# Side-chain changes in a minibinder against a TetR/AcrR family regulator

An arginine on one helix of the target, a TetR/AcrR family transcriptional regulator, is the most distinctive residue of this site. Both helices of the 76-residue starting minibinder meet it, with acidic and hydrophobic side chains.

Target sequence: MPRPLRADAQRNRDRLLATALEAFSAEGADVALESIAKRAGVGIGTLYRHFPTREALVEAVYRNELGKLCDAVPGLLETLPPDRATRAWLGRFVEYVATKHGMADALRAVIASGADPYSESRELLTGAMARLLDAMGRADVVPTDVLGTVSGIATAAAELGPVDGMLDLVVDGLRYRA

Starting binder: RRPLTPKEKAFDKAFVAFSAAEVLAFSRIDHLELLKRRTGSGRVKAEAQAGIEATEALYRALKKAFIDFAREVEAQ

Computed backbone of the complex, before any changes:
Amino acid sequence: MPRPLRADAQRNRDRLLATALEAFSAEGADVALESIAKRAGVGIGTLYRHFPTREALVEAVYRNELGKLCDAVPGLLETLPPDRATRAWLGRFVEYVATKHGMADALRAVIASGADPYSESRELLTGAMARLLDAMGRADVVPTDVLGTVSGIATAAAELGPVDGMLDLVVDGLRYRA
Amino acid sequence: RRPLTPKEKAFDKAFVAFSAAEVLAFSRIDHLELLKRRTGSGRVKAEAQAGIEATEALYRALKKAFIDFAREVEAQ
């Protein structure tokens, strides 16, 4: 029985975006798109049909990483208690920040073009954090307080190493009710 | 990975710093918006609104400088 074409196309897109992420992070903004297509097992013509420019591919990689992070919330809440779902999500957020920083030179051309990738990411991240806080019974906490705190932790992680203890302190603070 | 120029290295640091500044600016705005909703004082409400407007103006200035720097580095 033949596989649905949509499922195969989605798997190809996922491999392409993951391959591009690795390439931009390791090799910087100048990596050849043909090399990315070859490594992903995707035809170069197919790549250009979806992503007419390097900037379009970089932006799609960024949005895909953000989407995976924010879309993880329902699954985490289905499988874990709210405080553990939040702790797991914050760990993924730290990884996301590191990925974003590792893509800084690839994102520079997108930023220089006048695109504003942060405006959508702010809304998506704030929404995801708010849902986790609501599930914890902490809708009283400003979502951007938590995101700002953990962004600072994530920035320190690049210099200081593992931050698990700091993330545990954040979640312990969210559990506490005065 | 090819060596980054000094301007490219400076941009990567600016990218990290600006990303943190964005979240902090919006955290401050969110706090001041909450204060406006909770307060019964017209004076406190007006002061919170002025703080929001000042924070937004700073953010726009920082964002413009950051975009201008990206364009400068790309033009090399």

All structures and outcomes here come from computed predictions of the interface, with no affinity measured. Each variant is compared with the baseline, the best design so far, and mutations carry forward only where stated.

## Glutamate 22 to valine

Changing binder glutamate 22 to valine makes predicted affinity much lower. Glu22, on the first helix, lies against target Tyr118, whereas the variant has no reliable placement. The shorter, branched valine may fail to reach the tyrosine or may suit the helix poorly.

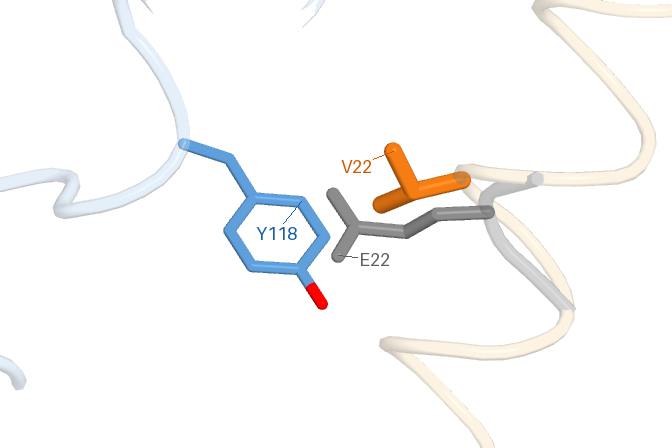
Glutamate 22 to valine beside target Tyr118, with the old side chain gray, the new one orange and target residues blue. These views use one predicted model apiece and draw its polar contacts as dashes; the discussion ignores those that don't recur across predictions.

## Phenylalanine 15 to tyrosine and valine 23 to leucine

With phenylalanine 15 to tyrosine and valine 23 to leucine, both on the first helix, predicted affinity is lower. Phe15 nestles among target Lys100, His101, Ala104, Leu107 and Ile111, but Tyr15 keeps only His101. Position 23 meets target Gly148 either way. The added hydroxyl may fit poorly in a largely nonpolar pocket, although the mutations are not tested separately.

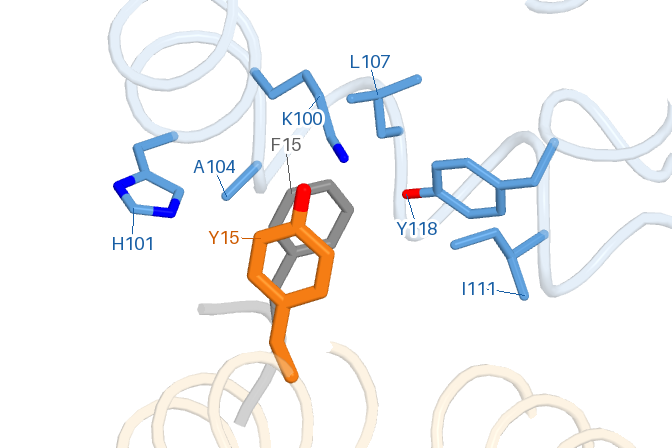
Phenylalanine 15 to tyrosine among target Lys100, His101, Ala104, Leu107, Ile111 and Tyr118.

## Histidine 31 to valine and glutamate 74 to methionine

Pairing histidine 31 to valine with glutamate 74 to methionine lowers predicted affinity sharply. In the baseline, His31 touches target Val142 and hydrogen-bonds to Asp145. Glu74, on the second helix, rests against target Ala109 and Ala112 and forms a salt bridge with Arg108. Neither replacement can supply those polar interactions, but the variant's position is uncertain and either could be responsible.

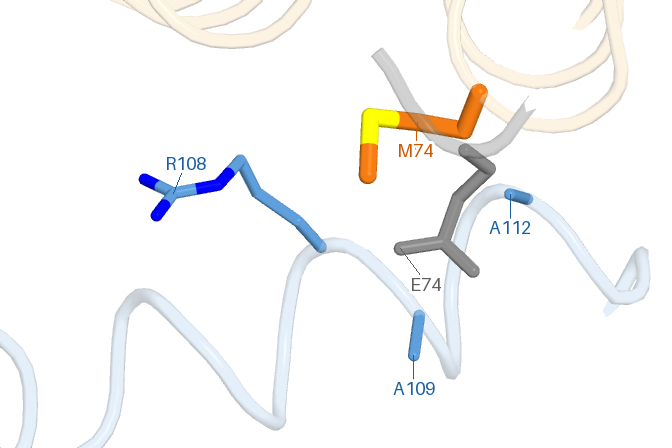
Glutamate 74 to methionine near target Arg108, Ala109 and Ala112.

## Serine 27 to tyrosine and alanine 70 to isoleucine

Serine 27 to tyrosine plus alanine 70 to isoleucine gives far lower predicted affinity. Ser27 touches target Thr144 and hydrogen-bonds to Asp145, while Ala70 fits against target Ile111 and Ala112. No dependable complex emerges for the variant, perhaps because one or both sites lack room for a bulky side chain.

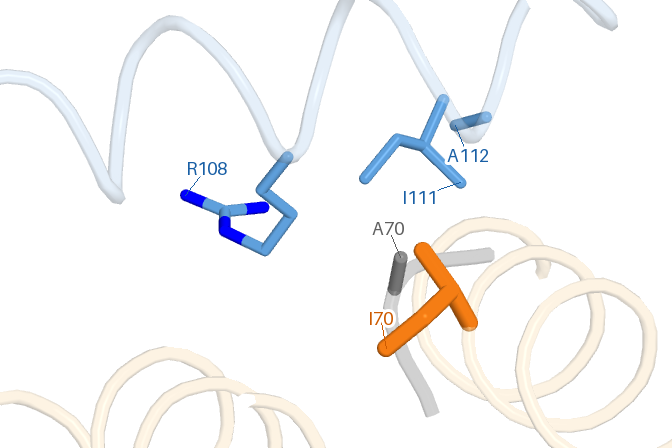
Alanine 70 to isoleucine beside target Arg108, Ile111 and Ala112.

## Aspartate 12 to asparagine

For aspartate 12 to asparagine, predicted affinity is higher. On the first helix, Asp12 only grazes target Ala104, Asp105 and Arg108, whereas Asn12 settles against Ala104. A neutral amide of similar size plausibly avoids repulsion from Asp105. Asn12 joins the baseline.

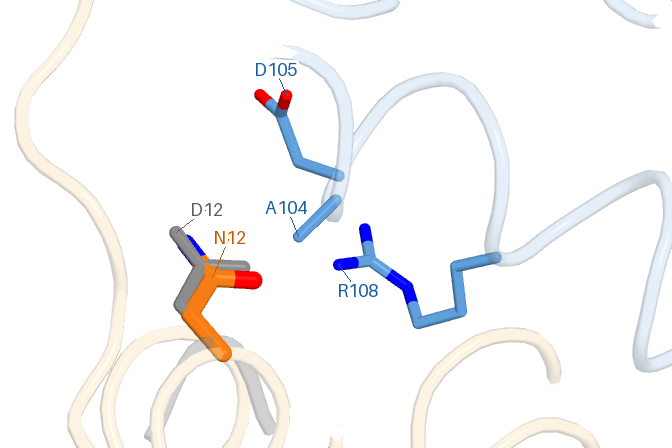
Aspartate 12 to asparagine with target Ala104, Asp105 and Arg108.

## Phenylalanine 66 to isoleucine

Mutating phenylalanine 66 to isoleucine leaves predicted affinity about the same. This second-helix position loses most of its contact with target Ile111, and binder Phe15 loses contact with target His101. The ring at position 66 seems dispensable, though the baseline keeps it.

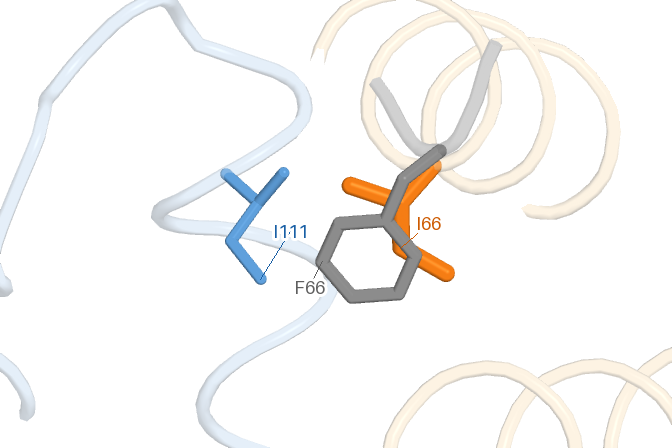
Phenylalanine 66 to isoleucine next to target Ile111.

## Phenylalanine 15 to isoleucine

The phenylalanine 15 to isoleucine variant has lower predicted affinity. Ile15 still reaches target Ala104 and Leu107, but gives up Lys100, His101 and Ile111. Taken with the tyrosine variant, this suggests a pocket suited to a broad ring without a polar tip.

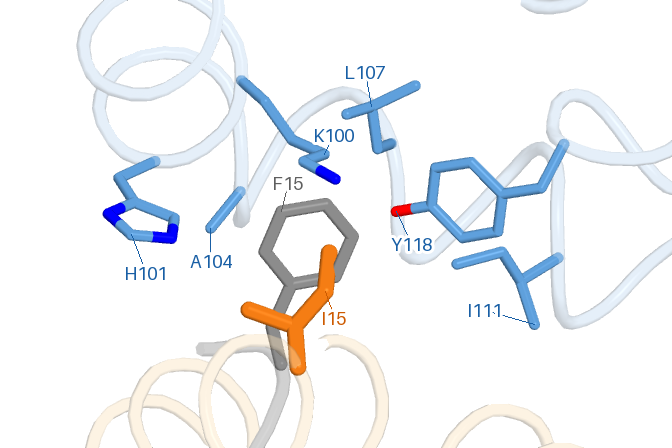
Phenylalanine 15 to isoleucine amid target Lys100, His101, Ala104, Leu107, Ile111 and Tyr118.

## Glutamate 8 to tryptophan

After changing glutamate 8 to tryptophan, predicted affinity is far lower. Glu8, early in the first helix, forms a salt bridge with target Arg108. Tryptophan removes the charge and adds bulk, and either may explain why the variant cannot be placed with confidence.

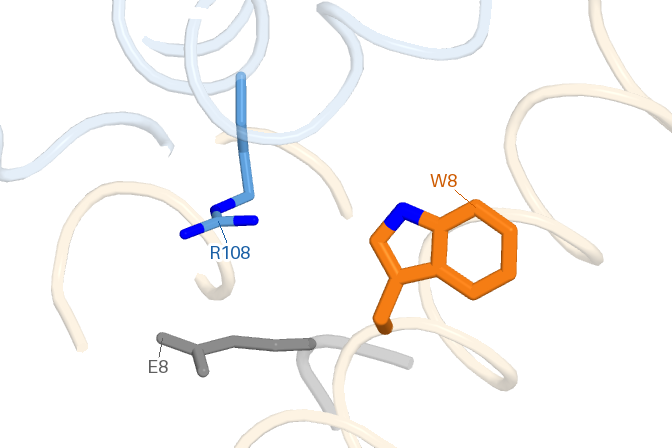
Glutamate 8 to tryptophan near target Arg108, with the variant overlaid on the baseline's pose.

## Phenylalanine 11 to asparagine

Phenylalanine 11 to asparagine lowers predicted affinity by a wide margin. Like Phe11, Asn11 lies against target Arg108, and it adds a hydrogen bond there, as does binder Asn12. However, binder Glu8 trades its salt bridge with Arg108 for simple contact, and binder Ala70 leaves target Ile111 and Ala112 for the arginine. The ring may hold Arg108 in an arrangement that the new hydrogen bonds cannot reproduce.

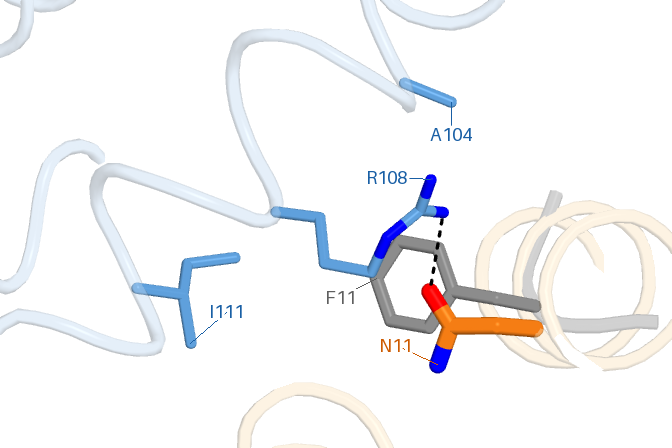
Phenylalanine 11 to asparagine with target Ala104, Arg108 and Ile111.

## Alanine 70 to aspartate and glutamate 74 to valine

Together, alanine 70 to aspartate and glutamate 74 to valine yield much lower predicted affinity. On the baseline's geometry, Asp70 would press a charge against nonpolar target Ile111 and Ala112, and Val74 would forfeit the salt bridge to Arg108. Both are plausible costs, but there is no trustworthy structure of the complex to check them against.

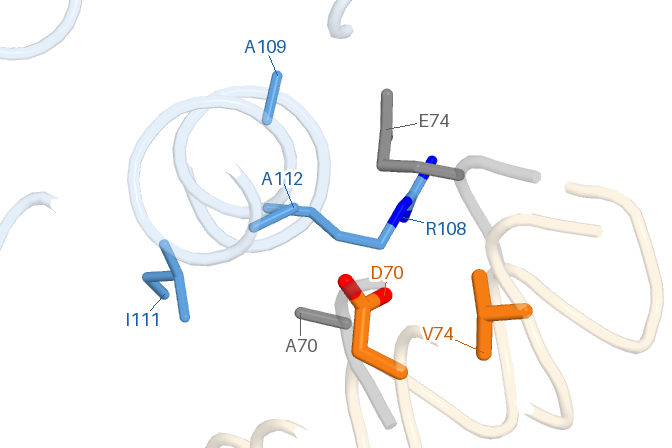
Alanine 70 to aspartate and glutamate 74 to valine, overlaid on the baseline's pose beside target Arg108, Ala109, Ile111 and Ala112.

## Phenylalanine 26 to aspartate and histidine 31 to arginine

When phenylalanine 26 to aspartate accompanies histidine 31 to arginine, predicted affinity is lower. Asp26 keeps the contact Phe26 makes with target Arg122 and adds a salt bridge. Arg31 pairs with target Asp145 but loses the histidine's packing against that residue and Val142. The new charge pairs may repay too little for the lost rings and displaced water.

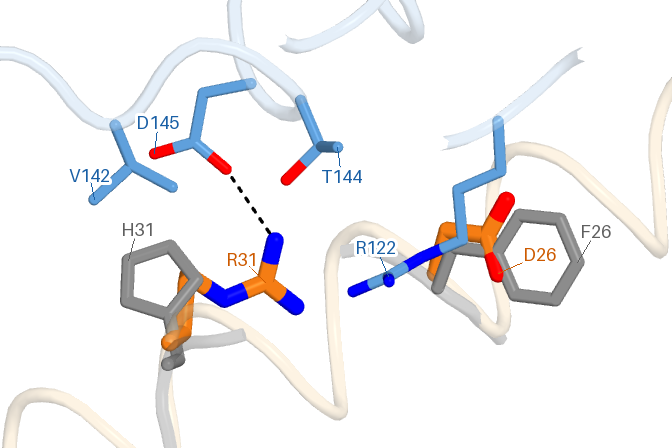
Phenylalanine 26 to aspartate and histidine 31 to arginine with target Arg122, Val142, Thr144 and Asp145.

## Phenylalanine 26 to tryptophan

Changing phenylalanine 26 to tryptophan makes predicted affinity higher. From the first helix, Trp26 retains target Arg122 and extends to Leu125 and Thr144. The larger ring probably helps by burying more surface, and it is carried into the baseline.

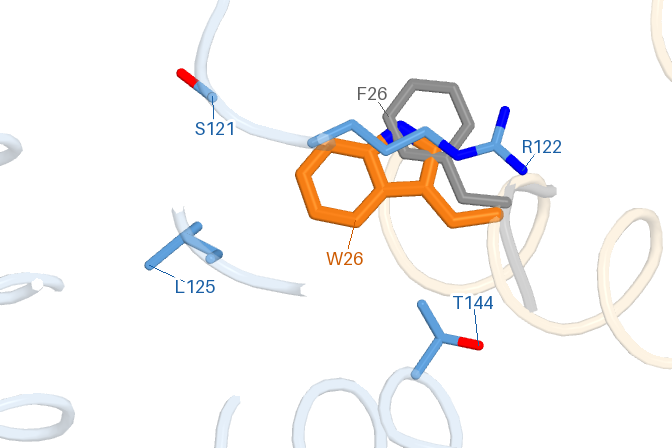
Phenylalanine 26 to tryptophan among target Ser121, Arg122, Leu125 and Thr144.

## Phenylalanine 11 to isoleucine

With phenylalanine 11 to isoleucine, predicted affinity is much lower. Ile11 still touches target Arg108, but binder Glu8 loses its salt bridge there and sits near the like-charged target Asp105. In the binder's opening loop, Arg1 parts from target Glu27 and Arg2 from target Asp30. Both replacements at position 11 break the Glu8 bridge, suggesting that the flat ring organizes this region.

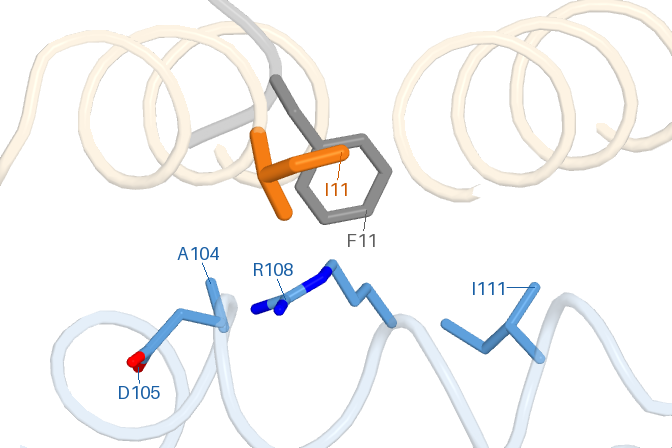
Phenylalanine 11 to isoleucine near target Ala104, Asp105, Arg108 and Ile111.

## Leucine 34 to lysine

Leucine 34 to lysine makes no appreciable difference to predicted affinity. Leu34 brushes target Val142, while Lys34 hydrogen-bonds to the backbone of target Asp140. At the interface edge, competition from water may cancel the benefit. Leu34 stays.

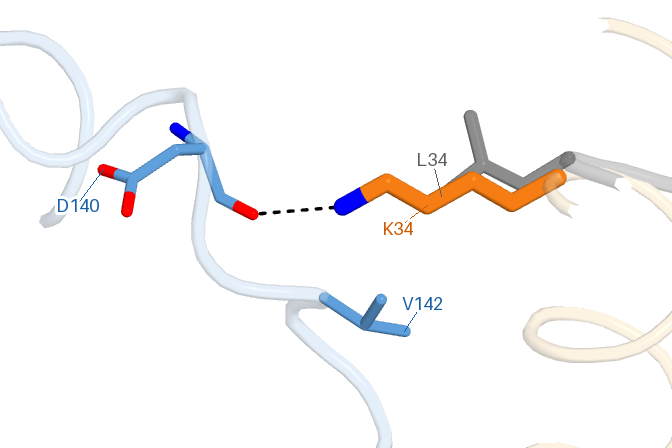
Leucine 34 to lysine beside target Asp140 and Val142.

## Alanine 20 to leucine and histidine 31 to serine

Combining alanine 20 to leucine with histidine 31 to serine brings higher predicted affinity. Ala20 makes no consistent contact, whereas Leu20 reaches target Ser151, Gly152 and Thr155. Ser31 gives up the histidine's packing but preserves a hydrogen bond to target Asp145.

Elsewhere, binder Val23 gains target Ser151, binder Leu24 meets target Gly148, and binder Arg1 hydrogen-bonds to the backbone of target Glu27. Binder Ser19 loses its hydrogen bond to target Lys100. Closer packing along the first helix may explain the gain, but neither mutation is isolated. Both are kept.

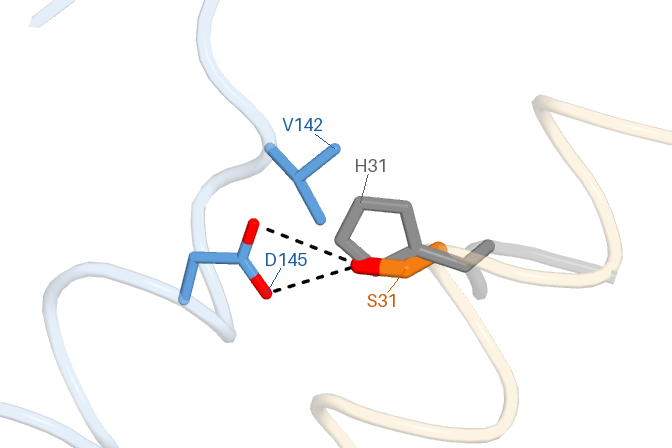
Histidine 31 to serine with target Val142 and Asp145.

## What this target wants from a binder

The best design carries Asn12, Leu20, Trp26 and Ser31. Its interface is confidently modelled, and its predicted affinity is far higher than that of the start.

Final binder: RRPLTPKEKAFNKAFVAFSLAEVLAWSRIDSLELLKRRTGSGRVKAEAQAGIEATEALYRALKKAFIDFAREVEAQ

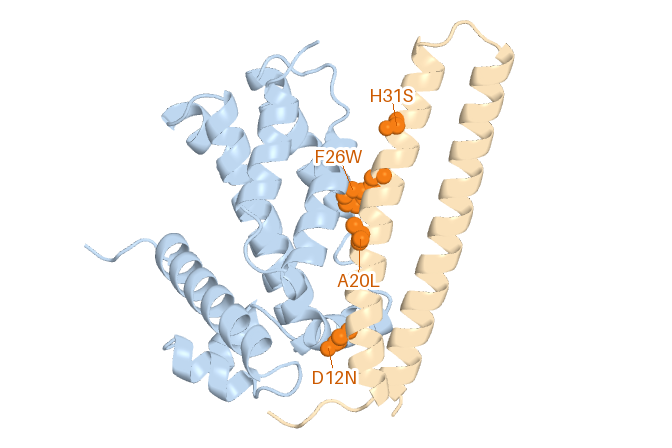
The final complex, with the target pale blue, the binder pale orange and side chains that differ from the start as orange spheres.

The predictions favor surrounding target Arg108 with the ring of binder Phe11 and the negative charge of Glu8, probably joined by Glu74. They prefer neutral Asn12 near target Asp105, Phe15 in the pocket by target Leu107, and the broad Trp26 against target Arg122 and Leu125.

With less certainty, since the evidence comes from paired mutations, they favor leucine at binder position 20, small hydrogen-bonding residues at 27 and 31, and alanine at 70. Positions 34 and 66 tolerate the replacements tried. The predictions argue against valine at 22, bulk where small residues sit snugly, loss of the acids around target Arg108, and trading the rings at 11 or 26 for polar contacts.